Biochemist: The target is the Sll1863 protein from Cyanophyceae: MSNPTTMSAQEKEAYKEKVKAKIDQLNAHIDQMSAEAREKTADANINYQRTMKELQAQRDALMGKWQDLQQSGEAAWDELQAGLEKSWSELANTFEQIKKQF

The starting nanobody, numbered sequentially along its chain, is: EVQLLESGGGEVQPGGSLRLSCAASGFTVGINPMSWYRQAPGKQREWVSTIFVFDVPSYAESVKGRFTISRDNAKNTLYLQMSSLRAEDTAVYYCAKNTYGGDPTLPSSVDYWGQGTLVTVKP

The predicted pose of the binder on its target:
């Protein structure tokens, strides 16, 4: 079954380039939010700090999946791509939650 | 409630162009894999194109170079730009939200279907 399927070798390289660009943007945004958190020293900051720790843990998990995808062979690509995209979606949801609260 | 509302279908001459739109509500288009499928009369529904979470498109071989999938995250809308249309492109076109990890070439990977919009390319 020629199901793996949706991407040629050239498409996979383009995918990696787009993921890297989004990860670079993500890291810049997280660095900015971390700096802003240090400026917020009030007691109401506890929920912000907890949410920031969750965001950083999600970013670390995403980076692990990104590393795995970069090193993957053909047989693992589909599973790793799916996991990466799911991790990104979880992180994007947390990111939007923080933007709404703060 | 999830809704997918397609528009932009119609009749065109061979070689013509149409742009299909799919307005989504109840979920965020920009963080989900999204697809177009089509069903010609008397045939099974078939995959046309997917845009993945990181904005990488993929296409069925029969439409490569002629169709372009895209989305506008600010409008929560998916698009299909169709050009160089042929009689065999005549079908009802469906917008869809896919599951993560599913094979989008299979309709079983679809969480939610739109109602469809008819594209007719005159013989």
């Amino acid at each position: 079954m020629s199901n793996p399927t949706t991407m040629s070798a050239q498409e996979k390289e383009a995918y990696k380039e787009k993921v890297k660009a989004k990860i670079d943007q993500l890291n810049a945004h997280i660095d900015q939010m971390s700096a802003e958190a240090r400026e917020k020293t009030a007691d109401a900051n506890i929920n912000y700090q907890r949410t920031m720790k969750e965001l950083q843990a999600q970013r670390d998990a995403l980076m692990g999946k990104w590393q795995d995808l970069q090193q993957s062979g053909e047989a693992a690509w589909d599973e790793l791509q799916a996991g990466l995209e799911k991790s990104w979606s979880e992180l994007a949801n947390t990111f939007e939650q923080i933007k709404k609260q703060f | 409630e999830v809704q997918l509302l397609e528009s932009g279908g119609g009749e065109v001459q061979p070689g013509g162009s149409l742009r299909l739109s799919c307005a989504a509500s109840g979920f965020t288009v920009g963080i989900n894999p999204m697809s177009w499928y089509r069903q010609a009369p008397g045939k099974q529904r078939e995959w046309v194109s997917t845009i993945f979470v990181f904005d990488v498109p993929s296409y069925a071989e029969s439409v490569k170079g002629r169709f372009t999938i895209s989305r506008d995250n600010a409008k929560n809308t998916l698009y299909l730009q169709m050009s160089s249309l042929r009689a065999e492109d005549t079908a009802v076109y469906y917008c869809a939200k896919n599951t993560y990890g599913g094979d989008p070439t299979l309709p079983s990977s679809v969480d939610y279907w739109g109602q469809g919009t008819l594209v007719t390319v005159k013989p």

Structural biologist: Every structure and outcome we discuss is a computational prediction, not a measurement.

Biochemist: What does F52Y do in the binder's CDR2?

Structural biologist: Phe52 rests against the target's Met7. The variant is inferior by the score to the starting design, which remains our reference, the best design so far. It has no reliable pose, so contacts cannot explain the cost of the added hydroxyl.

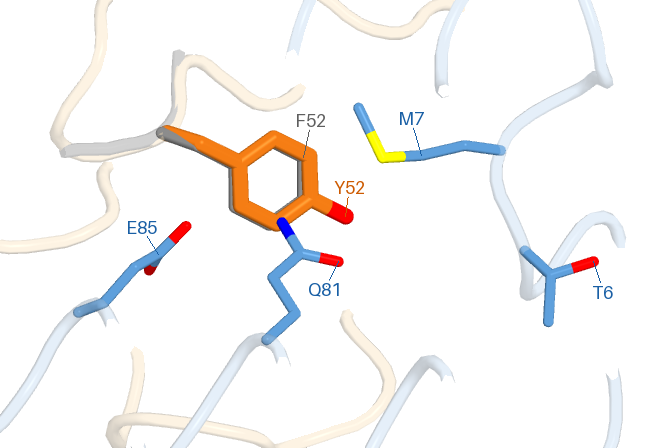
F52Y, with the old side chain gray, the new one orange, and target residues including Met7, Gln81 and Glu85 blue. Only one of the repeated predictions is pictured each time, with dashes for its possible hydrogen bonds; some don't hold up in repeat predictions, and the text doesn't count them.

Biochemist: And V53H/D103T?

Structural biologist: Val53 in CDR2 touches the target's Glu85 and Trp88, while Asp103 in CDR3 hydrogen-bonds to target Asn3. By the score this pair is far inferior, and its placement is uncertain. Histidine may be too bulky or polar for the valine's site, but either substitution could be responsible.

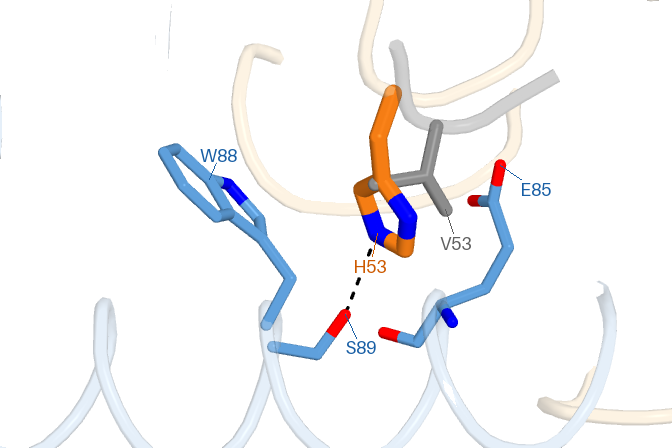
V53H beside target Glu85, Trp88 and Ser89.

Biochemist: How about F52R/V56D/Y100W/D103H?

Structural biologist: In CDR2, Phe52 meets target Met7, and Val56 meets Met7 and Tyr15. In CDR3, Tyr100 lies along target Glu85, Lys86 and Ser89, and Asp103 reaches Asn3. The combination is far inferior by the score, with no dependable pose. Putting charges at two hydrophobic contacts is a plausible cause, though nothing isolates it.

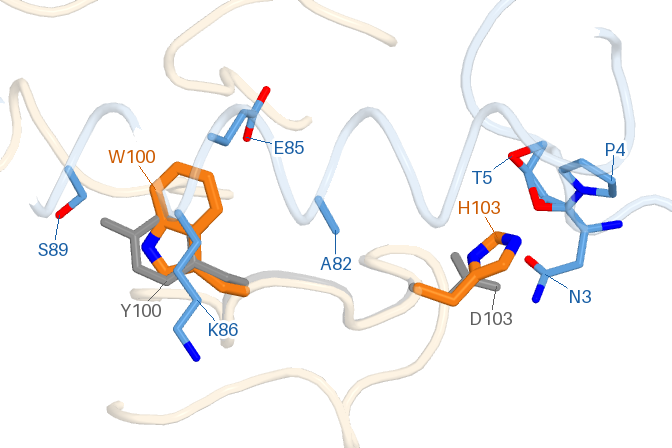
Y100W and D103H laid onto the reference pose, near target Asn3, Glu85, Lys86 and Ser89.

Biochemist: What happens with P33R in CDR1?

Structural biologist: Pro33 has no consistent contact with the target. This variant is superior by the score and becomes the reference. Arg33 touches target Ala82 and forms a salt bridge with Glu85, and that charge pairing probably explains the gain. The binder's Phe52 and Thr105 also pick up target Gln81 and Thr5, respectively.

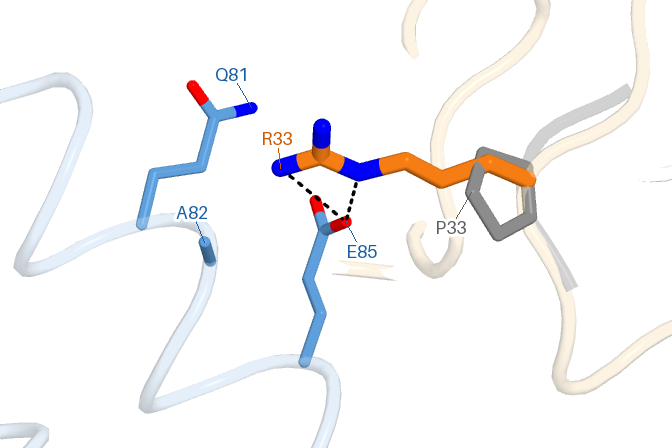
P33R with target Gln81, Ala82 and Glu85.

Biochemist: With Arg33 in place, what about F54N?

Structural biologist: Phe54 in CDR2 sits between target helices, with Tyr15, Val19 and Lys22 on one side and Leu84, Glu85 and Trp88 on the other. Asparagine is far inferior by the score. No trustworthy pose emerges, presumably because a small amide cannot fill this largely hydrophobic pocket.

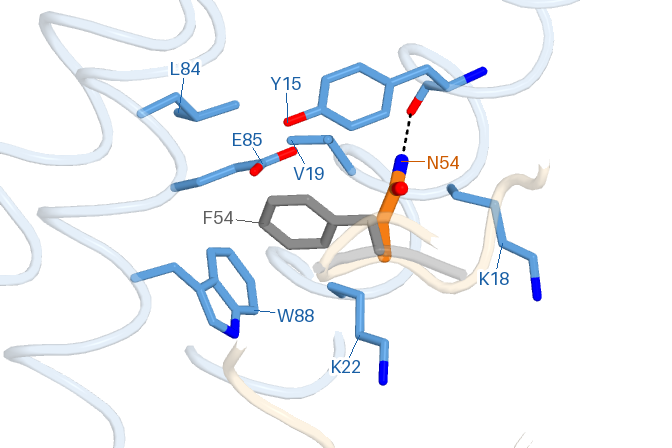
F54N among target Tyr15, Val19, Lys22, Leu84 and Trp88.

Biochemist: And I31T/F54I/P57T/S58D?

Structural biologist: Ile31 in CDR1 touches target Ser89. In CDR2, Phe54 fills its pocket, Pro57 has no stable contact, and Ser58 grazes target Thr5. The result is inferior by the score. The pose shifts, and Thr31 and Thr57 make backbone hydrogen bonds to target Ser89 and Lys18, respectively, while Asp58 finds no steady partner. Ile54 keeps much of the pocket but loses Tyr15 and Glu85, and the binder's Val56 and Thr105 leave target Met7 and Thr5. The lost packing may outweigh the new bonds.

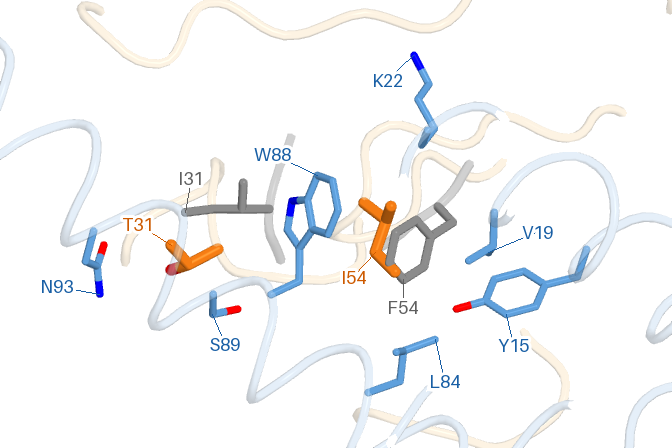
F54I and I31T with target Tyr15, Val19, Leu84, Trp88 and Ser89.

Biochemist: What does R33S do?

Structural biologist: Arg33 contacts target Ala82 and pairs with Glu85. Serine proves far inferior by the score and leaves the pose unresolved. Losing the salt bridge probably contributes, though the starting design has a defined pose without it.

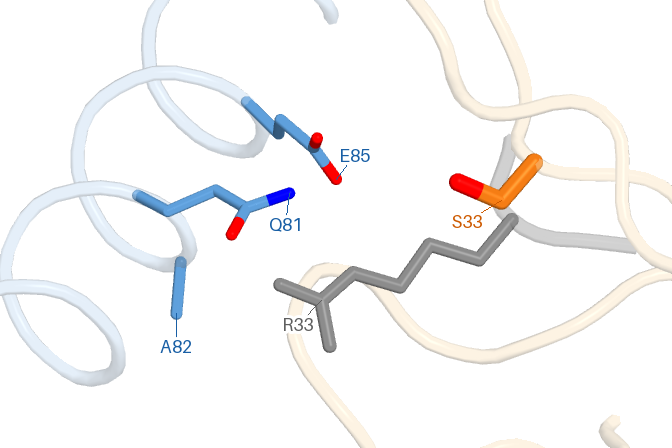
R33S near target Gln81, Ala82 and Glu85.

Biochemist: How does Y100F fare in CDR3?

Structural biologist: Tyr100 covers target Glu85, Lys86 and Ser89 and hydrogen-bonds to that serine. Phenylalanine is superior by the score, so it joins Arg33 in the reference. The ring keeps the same packing without the hydrogen bond, suggesting that the hydroxyl is dispensable. The binder's Ile31 gains a backbone hydrogen bond to target Ser89 and Phe52 reaches target Thr5, while Val56 and Thr105 release target Met7 and Thr5.

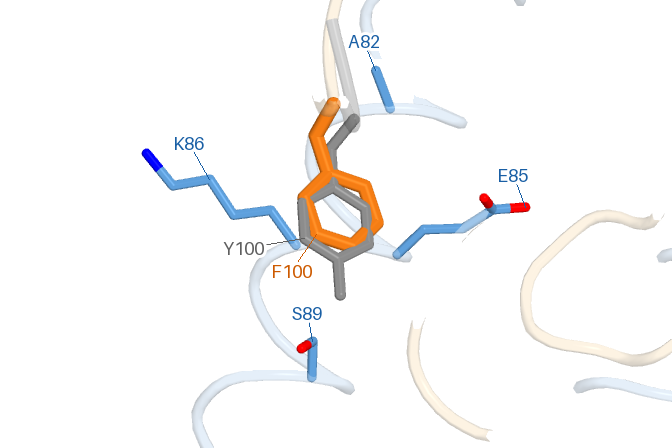
Y100F alongside target Glu85, Lys86 and Ser89.

Biochemist: What about V53W/T105I?

Structural biologist: Val53 sits against target Glu85 and Trp88, and Thr105 in CDR3 against target Pro4. This variant is far inferior by the score and cannot be placed with confidence. Tryptophan may overcrowd the valine's site, as histidine might, but neither is seen alone.

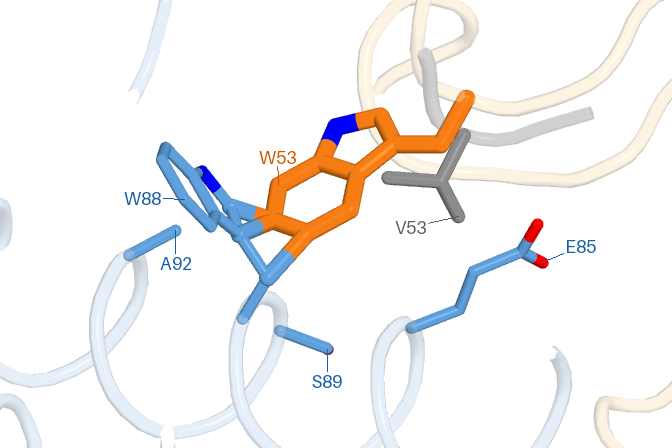
V53W with target Glu85, Trp88, Ser89 and Ala92.

Biochemist: And R33P/T105R?

Structural biologist: Arg33 holds target Ala82 and Glu85, and Thr105 touches target Pro4. By the score, the pair is far inferior. In a shifted pose, Pro33 makes no lasting contact, Arg105 hydrogen-bonds to the backbone of target Asn3, and Phe52 loses target Thr5. Given R33S, the missing salt bridge is the likelier cause.

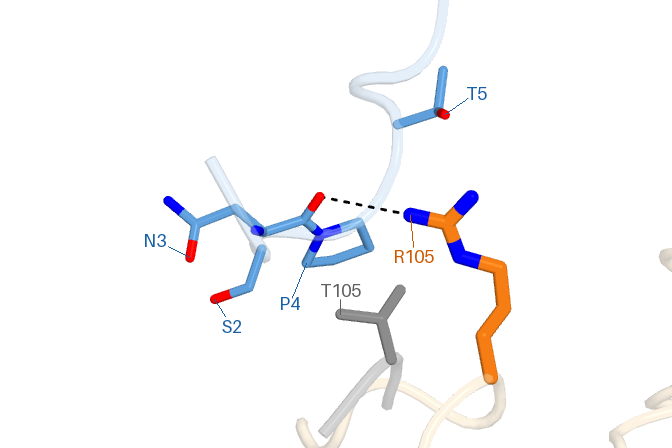
T105R beside target Ser2, Asn3, Pro4 and Thr5.

Biochemist: What comes of F54Y?

Structural biologist: Phe54 occupies the pocket around target Val19, Leu84 and Trp88. Tyrosine there is far inferior by the score. It keeps the pocket contacts except Glu85, while Val56 regains target Met7 and Phe52 loses target Thr5. Such modest changes hardly explain the drop, but burying a hydroxyl among nonpolar side chains may be costly.

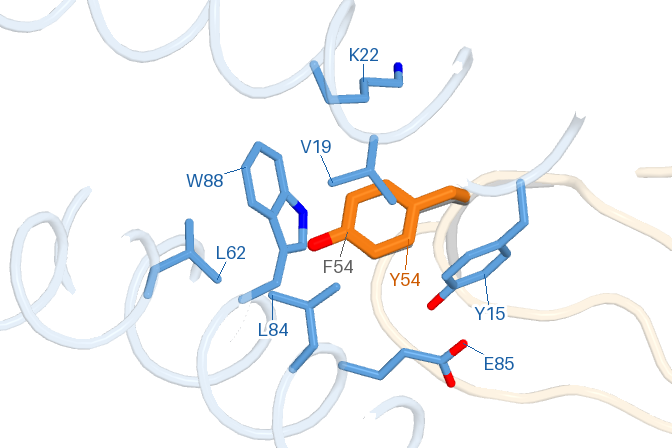
F54Y among target Tyr15, Val19, Leu62, Leu84 and Trp88.

Biochemist: And F100N?

Structural biologist: Phe100 spans target Glu85, Lys86 and Ser89. The substitution gives a design far inferior by the score. Asn100 only brushes target Ala82 and Glu85. The binder's Arg33 and Thr105 lose their packing on target Ala82 and Pro4, and Phe52 trades target Thr5 for Met7. A short amide apparently cannot cover the helix as the ring does.

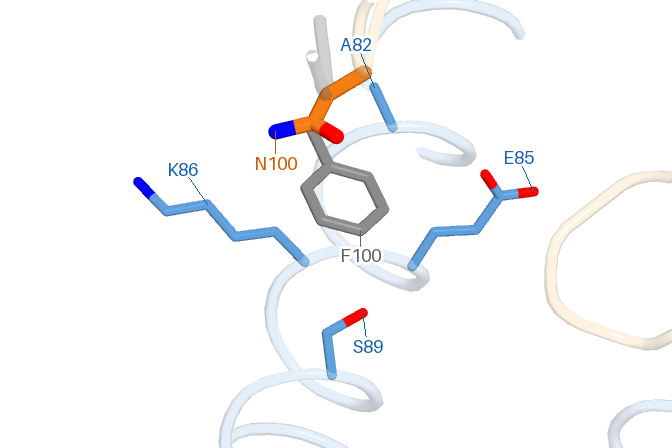
F100N with target Ala82, Glu85, Lys86 and Ser89.

Biochemist: How does I31T/V56F compare?

Structural biologist: Ile31 touches target Ser89 and Ala92, with a backbone hydrogen bond to the serine, and Val56 touches target Tyr15. The pair is superior by the score, and both substitutions enter the reference. Thr31 keeps the Ser89 contacts but not Ala92, while Phe56 spreads over target Met7, Glu11 and Tyr15. The binder's framework Trp47 now meets target Thr5, and Asp103 hydrogen-bonds to target Asn3. The ring's wider reach may help, though its effect is not isolated.

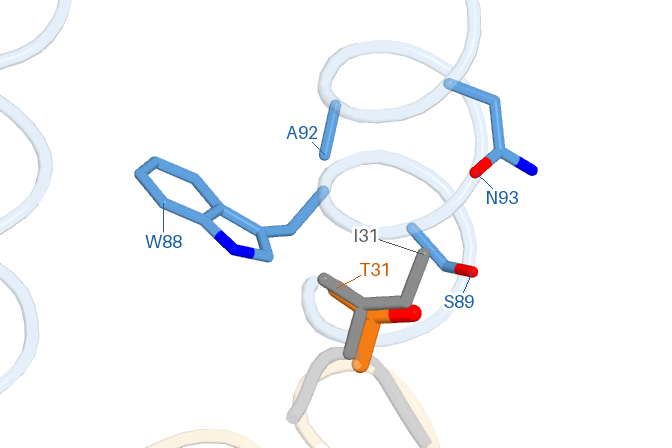
I31T near target Trp88, Ser89, Ala92 and Asn93.

Biochemist: What does F52Y do in this background?

Structural biologist: Here Phe52 contacts target Thr5 and Glu85. The variant is about level by the score, so the reference keeps phenylalanine. Tyr52 touches target Met7, Tyr15, Gln81 and Glu85. The binder's Asp55 swaps its backbone bond to target Lys18 for a salt bridge with Lys22, and Phe56 adds target Ala14 and Lys18, but Arg33 and Trp47 lose target Ala82 and Thr5. Gains and losses seem to cancel, and the earlier F52Y result suggests that the surrounding sequence matters.

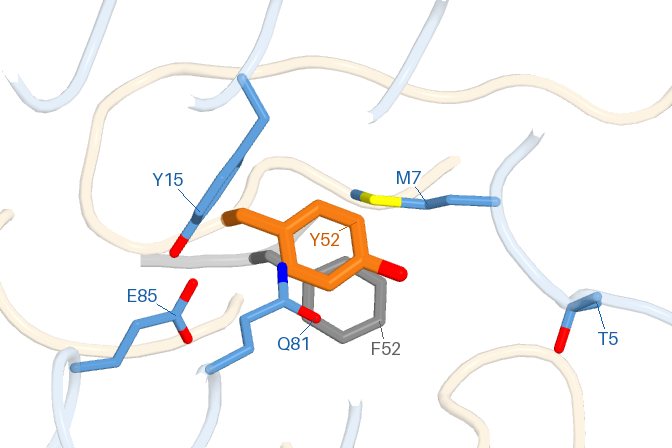
F52Y with target Thr5, Met7, Tyr15, Gln81 and Glu85.

Biochemist: What about F100H?

Structural biologist: Phe100 still lies across target Glu85, Lys86 and Ser89. Histidine is inferior by the score. It keeps Glu85 and Lys86 but loses Ser89, as does the backbone hydrogen bond from the binder's Thr31. Arg33 and Phe52 shed some packing too, although Asp55 and Phe56 gain target Lys22 and Lys18. A smaller, more polar ring seems only a partial replacement.

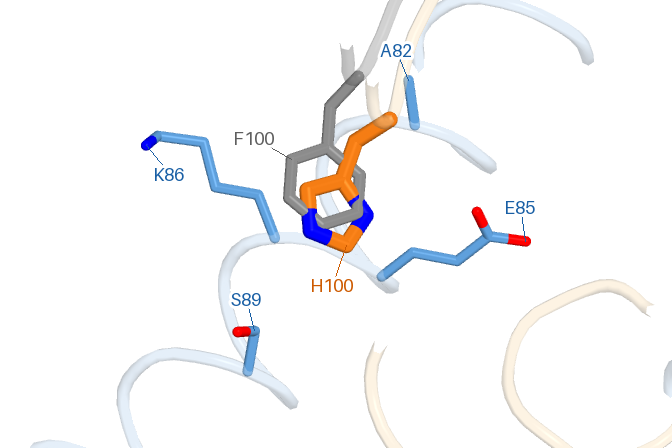
F100H beside target Ala82, Glu85, Lys86 and Ser89.

Biochemist: And D55G/F56Y/S58V/P104L?

Structural biologist: In CDR2, Asp55 makes a backbone hydrogen bond to target Lys18, and Phe56 covers target Met7, Glu11 and Tyr15. Ser58 hydrogen-bonds to the backbone of target Pro4 and, like Pro104 in CDR3, touches target Thr5. Superior by the score, this variant becomes the reference. Tyr56 extends the ring's contacts to target Ala14 and Lys18, while Gly55, Val58 and Leu104 merely skim target Lys18, Thr5 and Asn3, respectively. Phe52 leaves target Thr5 and takes over target Tyr15 from Phe54. Broader packing along the helix may outweigh the lost hydrogen bonds, but no single substitution can be credited.

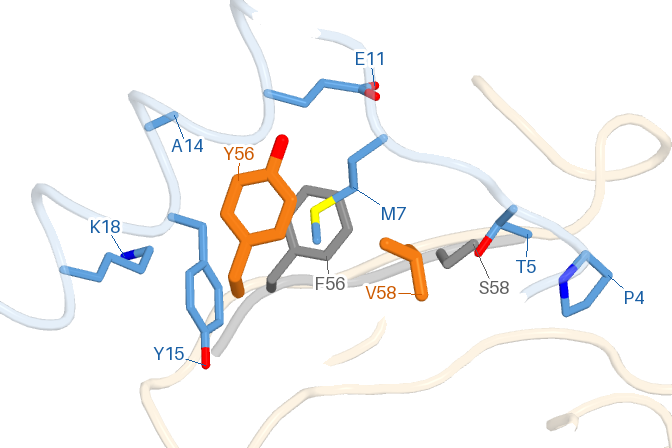
F56Y and S58V with target Thr5, Met7, Glu11, Ala14, Tyr15 and Lys18.

Biochemist: How does F54Y fare on that reference?

Structural biologist: Phe54 now contacts target Val19, Lys22, Leu84, Glu85 and Trp88. By the score tyrosine is again far inferior, this time without a credible pose. That fits a pocket with little tolerance for a hydroxyl.

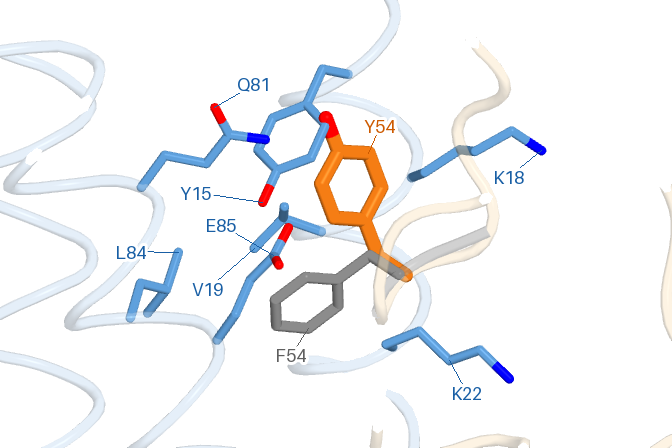
F54Y laid onto the reference pose, near target Val19, Lys22, Leu84 and Glu85.

Biochemist: And F54N/D103L?

Structural biologist: Phe54 fills the same pocket, while Asp103 only grazes target Met1 and Pro4. The variant is far inferior by the score, and its binding mode is uncertain. Since F54N alone does similar damage, losing the ring is probably sufficient.

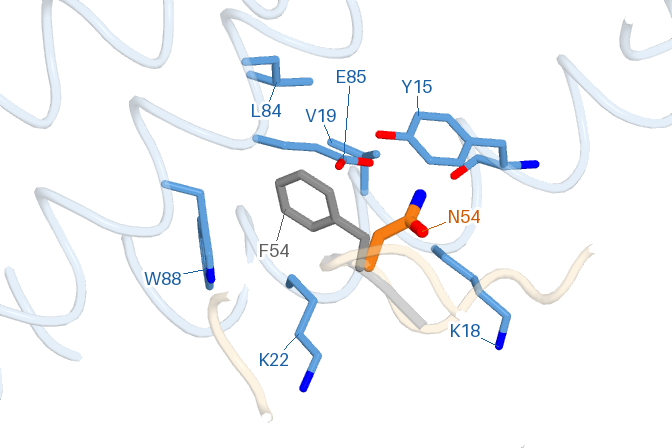
F54N laid onto the reference pose, among target Val19, Lys22, Leu84 and Trp88.

Biochemist: Which design ranks highest overall?

Structural biologist: The one carrying I31T/P33R/D55G/V56Y/S58V/Y100F/P104L. It is far superior to the start by the score, and its interface is predicted with confidence. Its sequence is: EVQLLESGGGEVQPGGSLRLSCAASGFTVGTNRMSWYRQAPGKQREWVSTIFVFGYPVYAESVKGRFTISRDNAKNTLYLQMSSLRAEDTAVYYCAKNTFGGDLTLPSSVDYWGQGTLVTVKP

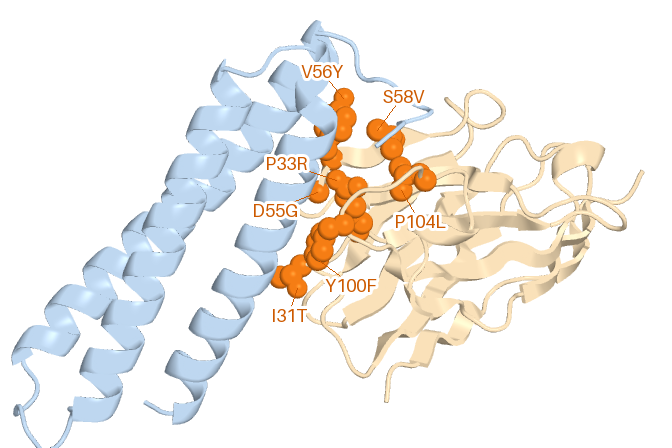
The whole final complex, with the target pale blue, the binder pale orange, and side chains that differ from the start as orange spheres.

Biochemist: So what does this target want from a binder?

Structural biologist: The predictions most clearly favor phenylalanine at binder position 54, in the hydrophobic pocket by target Val19, Leu84 and Trp88; arginine at 33, paired with target Glu85; and phenylalanine at 100, across target Glu85, Lys86 and Ser89.

On the weaker evidence of combined substitutions, they favor an aromatic ring at 56, along the target's Glu11 to Lys18 stretch, and a compact valine at 53, against target Glu85 and Trp88. The binder's Phe52 adds packing nearby, Thr31 makes a backbone hydrogen bond to target Ser89, and Trp47 and Thr105 touch the target's N-terminal loop.

They disfavor polar groups at 54, even tyrosine's hydroxyl, as well as smaller polar residues at 100, removing Arg33, and probably bulky side chains at 53.